Side-chain swaps in a minibinder against an XRE family regulator

The starting design is a helical, 76-residue minibinder set against a largely helical patch of its target, a DNA-binding XRE family transcriptional regulator from Nonomuraea soli. All structures and binding effects here are model predictions, not experimental findings.

Target sequence: MRTTTAPPARRPMVRLRTSQWDRIKRAHGYTTDEACAQKLQVARTTITRIKSGDVEPSQKFIAALLWHFQGARFEDLFEVVVSSNAAEPTR

Starting binder: MSPPSLRAQWRMFAEFVEEGREEGLTLEEVEEMIARDEEGFWAELGAAARIYEEEGEEAARRAIRRLLRRLRRAAS

Structure prediction before any mutation:
């Protein structure tokens, strides 16, 4: 897969809805991101970076989340945004 | 033919994952099916997303079930 160096700024991106993430954790009995990281078999830092917007969630992360947190829907936990003002992850 | 929205494509991805879970696969099996031909898989999701946008959710779910069953046969 090639890196996208094509047109500026208009690429849609997936972002984790952090408030919904906190809600779904509680609904499944988790109190910390670390416990969720263990369940999802990812590094805790991966979750931190996704929440901050430093890293876009991968398809593997999204699949694992939907798989392990049954009842969660893509639209509930994630949003698709255009990289404009609100979509810029790093400041 | 215009490409389907990224939101519709991710909706179809979520449907595929859910259908795999409902058919009793493991997450590893689902991931392996995707990894065998990731580009082709996303092309099939794009086709399902167009069906979703043009014909609605039920037609798209049928397309996703057909895709899953085809990939399962190829894996066995």
């Amino acid at each position: 897969m090639r890196t996208t160096t094509a047109p500026p700024a208009r690429r849609p991106m997936v972002r984790l809805r952090t408030s919904q993430w906190d809600r779904i954790k509680r609904a499944h009995g988790y109190t910390t991101d670390e416990a969720c990281a263990q369940k999802l078999q990812v590094a805790r830092t991966t979750i931190t970076r996704i929440k901050s917007g430093d890293v876009e969630p991968s398809q593997k992360f999204i699949a694992a989340l939907l798989w392990h947190f049954q009842g969660a829907r893509f639209e509930d936990l994630f949003e698709v945004v255009v990289s404009s003002n609100a979509a810029e992850p790093t400041r | 033919m215009s490409p389907p929205s990224l939101r519709a494509q991710w909706r179809m991805f979520a449907e595929f994952v859910e259908e795999g879970r409902e058919e009793g696969l493991t997450l590893e099996e689902v991931e392996e099916m995707i990894a065998r031909d990731e580009e082709g898989f996303w092309a099939e999701l794009g086709a399902a997303a167009r069906i979703y946008e043009e014909e609605g959710e039920e037609a798209a779910r049928r397309a996703i079930r057909r895709l899953l069953r085809r990939l399962r046969r190829a894996a066995s």

From the binder's first helix, L6 rests on target P12 and V80, W10 on target V14, Q59, I62 and F74, and F13 on target Q59, I62 and A63. Binder R11 forms a salt bridge with target E75. Binder V17, R21, L27 and V30 gather around target W67, while binder E38 and W42 hydrogen-bond to target Q59. Each variant swaps residues in the baseline, the best binder so far, and is compared with it.

1. How would binding shift if the binder took on A to Y at position 14 and R to Q at position 21? Result: It would likely weaken greatly. Binder A14 grazes target L66 and F74, while binder R21 hydrogen-bonds to target Q70 and the target's W67 backbone. The variant cannot be placed reliably, so crowding by tyrosine and loss of arginine's reach are only possibilities.

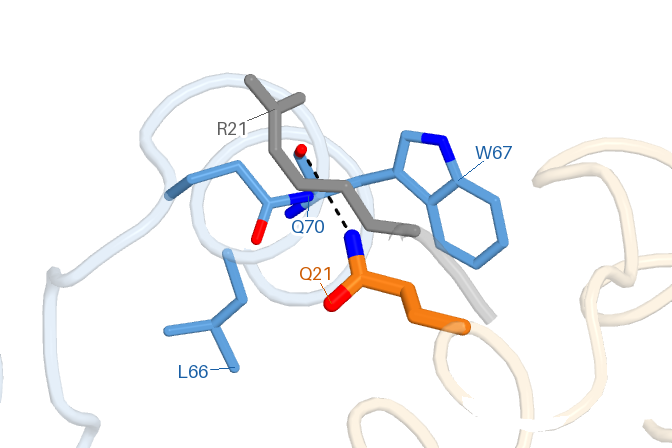
R to Q at position 21, with the old side chain gray, the new one orange, and target L66, W67 and Q70 blue. Throughout, dashed lines are the polar contacts of just the one model drawn; a bond that most other predictions lack is treated as absent in the text.

2. How do A to I at position 14 and L to E at position 25 alter the interaction? Result: The predicted interaction is diminished. Binder I14 presses on target L66 and F74, and position 25 still only brushes target W67. The binder shifts, gaining contacts around target P12 but losing its W10 contact with target Q59 and its R21 hydrogen bond to target Q70. Added bulk at 14 may displace the helix.

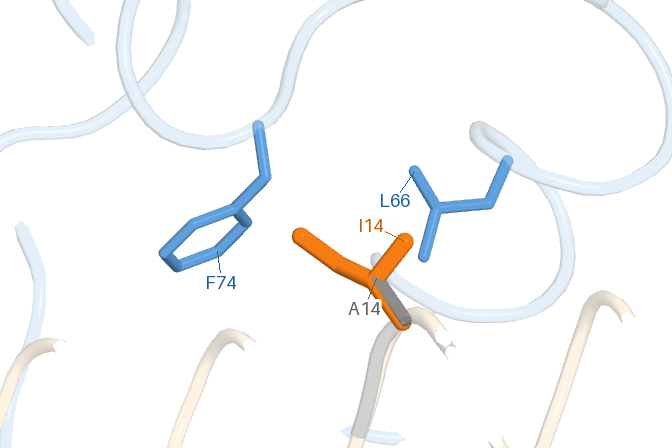
A to I at position 14 beside target L66 and F74, with the old binder laid onto the new pose.

3. Does the binder bind better with R to E at position 21, L to P at position 27 and E to V at position 31? Result: No, it is predicted to bind worse. It sits differently: E21 has no lasting contact, P27 lies by target R10, R11, P12 and V82, and V31 trades target K60 for P12 and V80 to V82. Losing two partners of target W67 may release the original arrangement, and proline can also distort a helix.

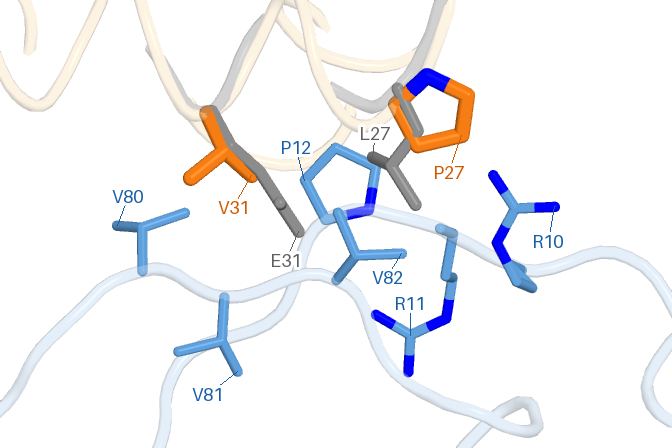
L to P at position 27 and E to V at position 31 near target R10 to P12 and V80 to V82, with the old binder laid onto the new pose.

4. What do L to A at position 6 and R to H at position 21 mean for complex formation? Result: It is predicted to be favoured, and this variant becomes the baseline. Binder A6 keeps target P12 but loses V80. Binder H21 lies against target W67 and Q70 without arginine's hydrogen bonds. Its compact ring may suit the tryptophan, but the contacts alone do not explain the gain.

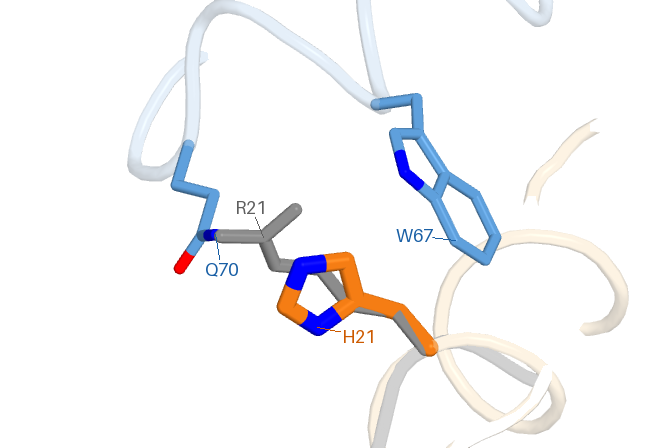
R to H at position 21 beside target W67 and Q70.

5. How does binding shift, if at all, with W to L at position 10, E to R at position 18 and A to S at position 35? Result: Predicted binding shifts downward. The binder moves, and its L10 keeps target V14 and F74 and adds P12, but misses Q59 and I62. Positions 18 and 35 stay off the target, so losing the broad indole ring is the likeliest cause.

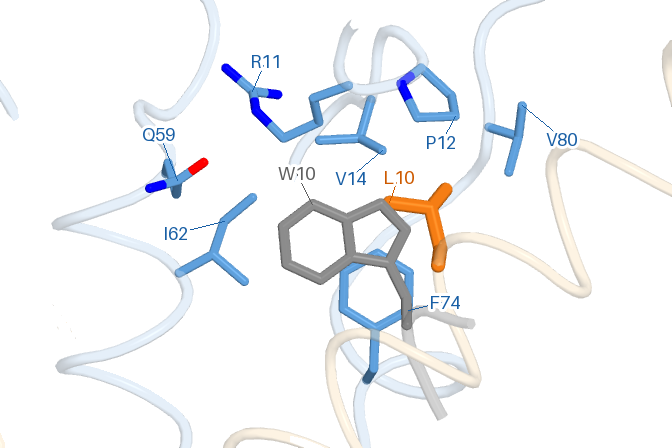
W to L at position 10 among target P12, V14, Q59, I62 and F74.

6. How would binding change with V to I at position 17, H to W at position 21 and L to G at position 27? Result: It would probably weaken sharply, and no dependable complex emerges. All three original residues touch target W67. Enlarging two and removing the third side chain plausibly spoils that fit.

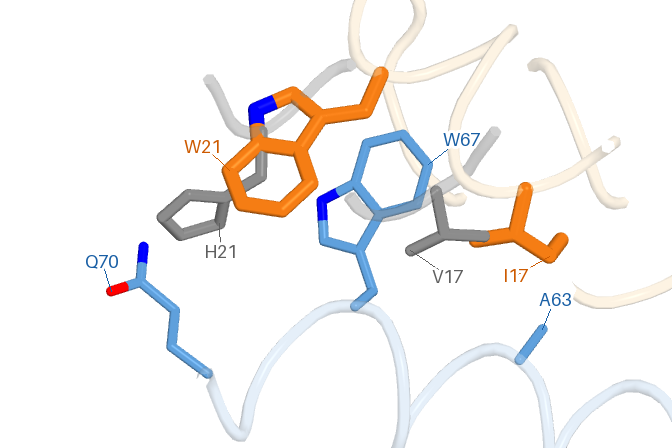
V to I at position 17 and H to W at position 21 near target A63, W67 and Q70.

7. How do A to M at position 6 and I to A at position 34 alter the interaction? Result: The modelled interaction is essentially unaltered, so the baseline stays. Despite its length, binder M6 engages only target P12, as alanine does. Position 34 remains marginal to target Q59, and binder E38 loses its hydrogen bond there with no evident net cost.

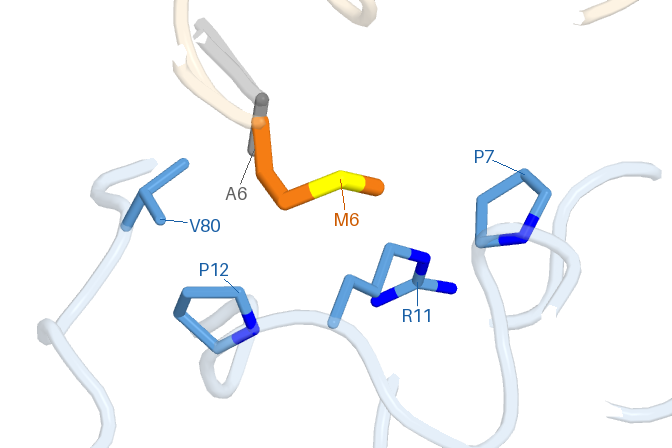
A to M at position 6 near target P7, R11, P12 and V80.

8. Does the binder bind better with R to L at position 7 and F to E at position 13? Result: No, predicted binding is far worse, with no trustworthy placement. Binder R7 only skims the target, whereas F13 covers target Q59, I62 and A63. Burying a carboxylate on that largely nonpolar patch is probably costly.

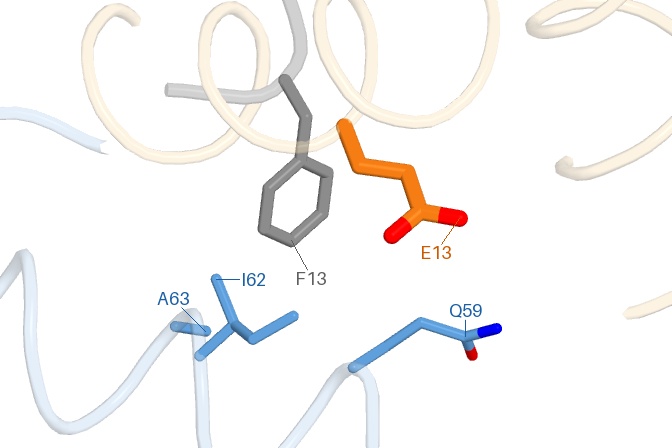
F to E at position 13 beside target Q59, I62 and A63.

9. What happens to complex formation with R to Y at position 7 and L to V at position 27? Result: It is predicted to be strongly disfavoured, and the binder's position becomes uncertain. In the baseline, R7 is peripheral and L27 reaches target A64 and W67. Valine is shorter and less suited to a helix, though the bulky tyrosine may share the blame.

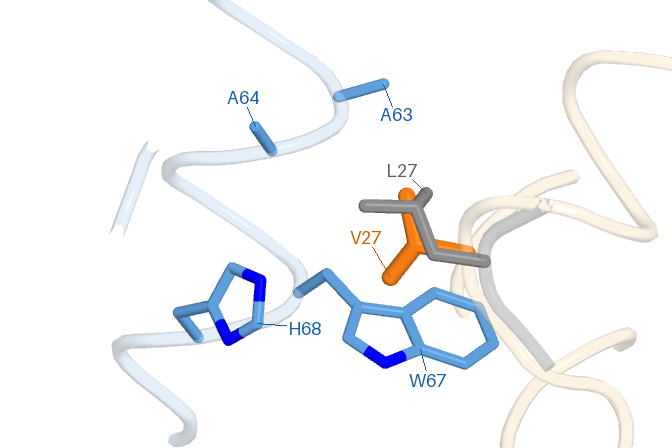
L to V at position 27 near target A63, A64, W67 and H68, with the variant laid onto the earlier pose.

10. Which way, if any, does binding move with L to E at position 27 and W to Y at position 42? Result: Computed binding moves steeply downward, without a settled arrangement. Glutamate puts charge where leucine meets target A64 and W67, and tyrosine may not reproduce the packing and hydrogen bond of binder W42 at target Q59.

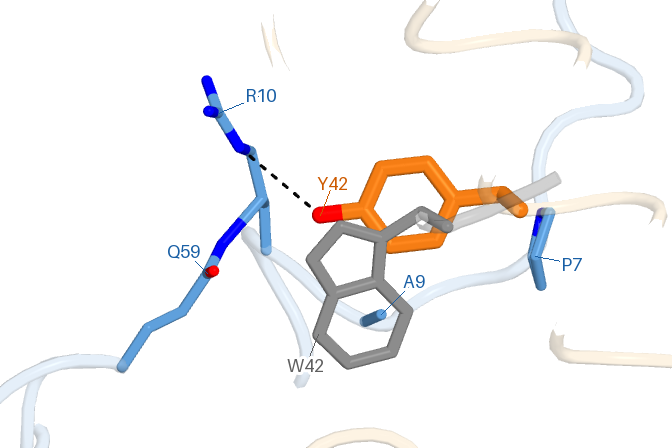
W to Y at position 42 near target P7, A9, R10 and Q59.

11. How would binding shift with A to L at position 6, R to E at position 7 and E to R at position 18? Result: It would probably strengthen, and all three swaps enter the baseline. Binder L6 regains target V80, binder E7 also settles against it, and binder R18 brushes target Q70. Fuller coverage of that valine is a plausible reason, although no swap is tested alone.

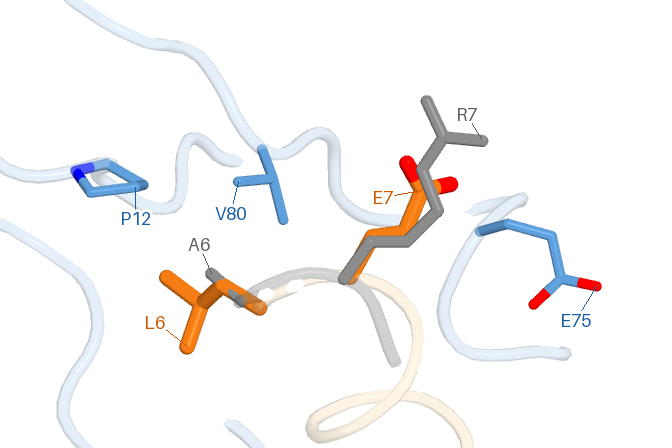
A to L at position 6 and R to E at position 7 near target P12, E75 and V80.

12. How do R to F at position 11 and F to D at position 13 alter the interaction? Result: The predicted interaction is greatly diminished, leaving no reliable structure. Phenylalanine cannot replace the salt bridge to target E75, and aspartate offers charge where a ring covers target I62 and A63. Either mismatch could matter.

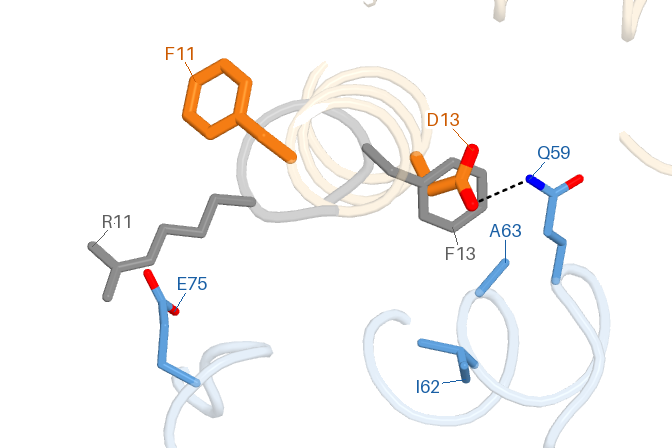
F to D at position 13 and R to F at position 11 near target Q59, I62, A63 and E75.

13. Does the binder bind better with A to L at position 8 and L to A at position 25? Result: Yes, it is predicted to bind better, and this becomes the baseline. Before and after, position 8 makes no persistent contact and loop position 25 just grazes target W67. The contacts leave this gain unexplained.

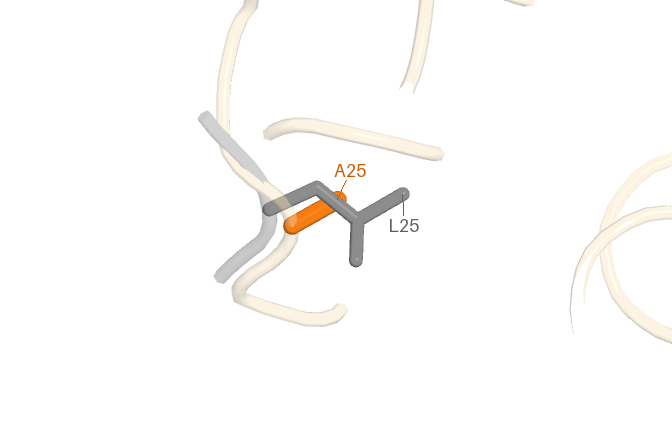
L to A at position 25, with no target residue close enough to draw.

14. How does complex formation respond to R to H at position 11, A to K at position 14 and A to G at position 25? Result: It is predicted to be heavily disfavoured. Binder H11 loses the salt bridge to target E75, binder K14 brings charge beside target L66, and position 25 stays marginal. The first two changes may outweigh new contacts with target P12 and K60.

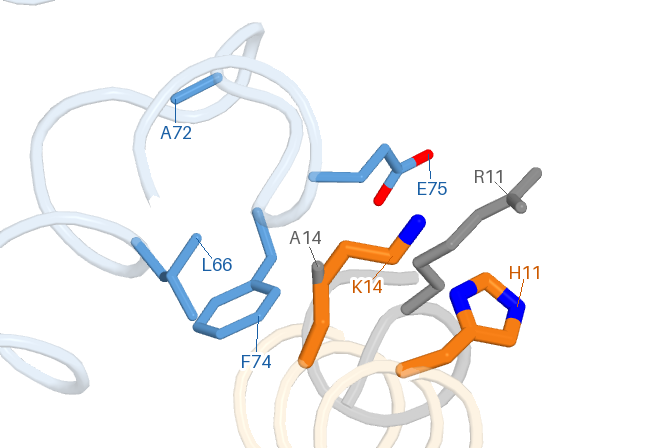
A to K at position 14 and R to H at position 11 near target L66, A72, F74 and E75.

15. How does binding shift, if at all, with E to S at position 7 and E to Q at position 38? Result: Predicted binding stays about level, and neither swap is kept. Binder S7 still touches target V80, suggesting that glutamate is not essential here. Binder Q38 gains a hydrogen bond to target Q59 and binder A14 closes on target L66, without net benefit.

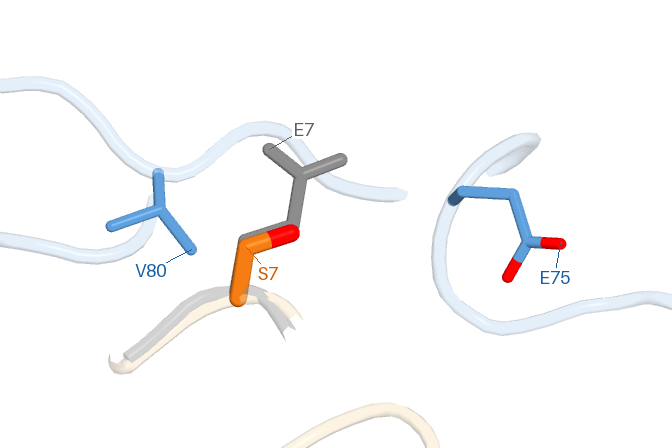
E to S at position 7 beside target E75 and V80.

16. How would binding change with F to T at position 13 and L to S at position 27? Result: It would likely weaken severely. Binder T13 retains only target A63, and binder S27 only target W67. Binder L6 also leaves target V80, and binder W42 loses its hydrogen bond to target Q59. Small polar side chains apparently cover too little of this helix.

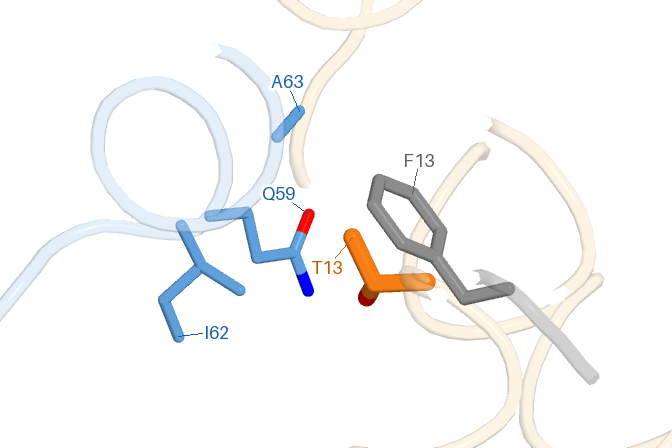
F to T at position 13 beside target Q59, I62 and A63.

17. How do W to K at position 10 and L to V at position 27 alter the interaction? Result: The modelled interaction is sharply diminished, with no convincing placement. Charged lysine is probably a poor substitute for tryptophan against target V14, I62 and F74, and valine may fall short of target A63, A64 and W67.

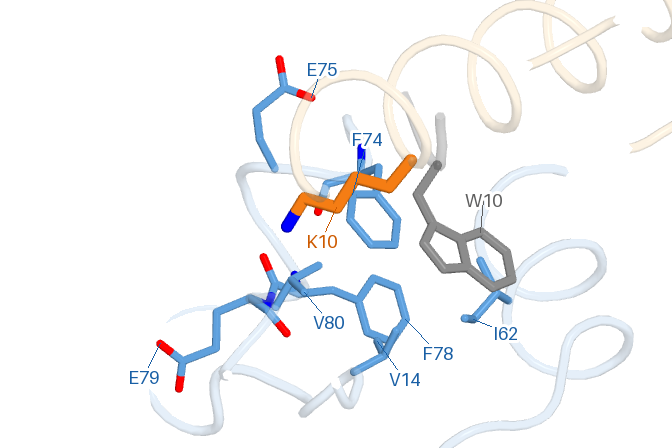
W to K at position 10 near target V14, I62, F74 and V80, with the variant laid onto the earlier pose.

The best design is variant 13, which has a confidently modelled interface and is predicted to bind far better than the start. It carries R to E at position 7, A to L at position 8, E to R at position 18, R to H at position 21 and L to A at position 25.

Final binder: MSPPSLELQWRMFAEFVREGHEEGATLEEVEEMIARDEEGFWAELGAAARIYEEEGEEAARRAIRRLLRRLRRAAS

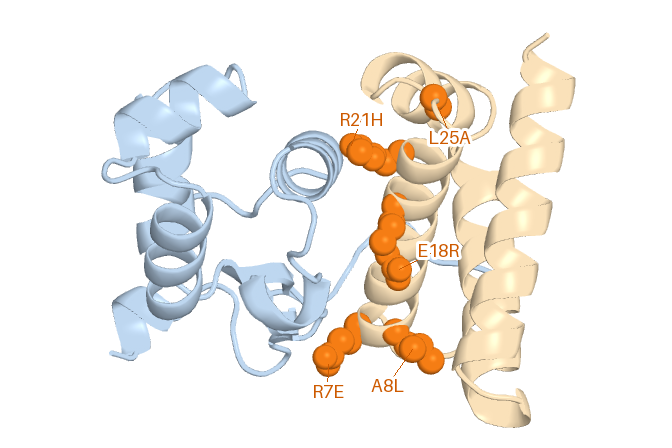
The final complex, with the target pale blue, the binder pale orange and side chains that differ from the start as orange spheres.

Because the swaps come in groups, single-position preferences are inferences. The predictions favour large aromatics at binder positions 10 and 13, covering target V14, I62, A63 and F74, and arginine at 11 opposite target E75. Around target W67 they favour binder V17, H21, V30 and L27, and every variant replacing that leucine fares worse. The best design also keeps binder L6 on target P12 and V80, and binder W42 hydrogen-bonded to target Q59, though position 6 tolerates other nonpolar residues. The predictions argue against bulk in place of binder A14, against losing the salt bridge, and against smaller or charged side chains at binder positions 10, 13 and 27.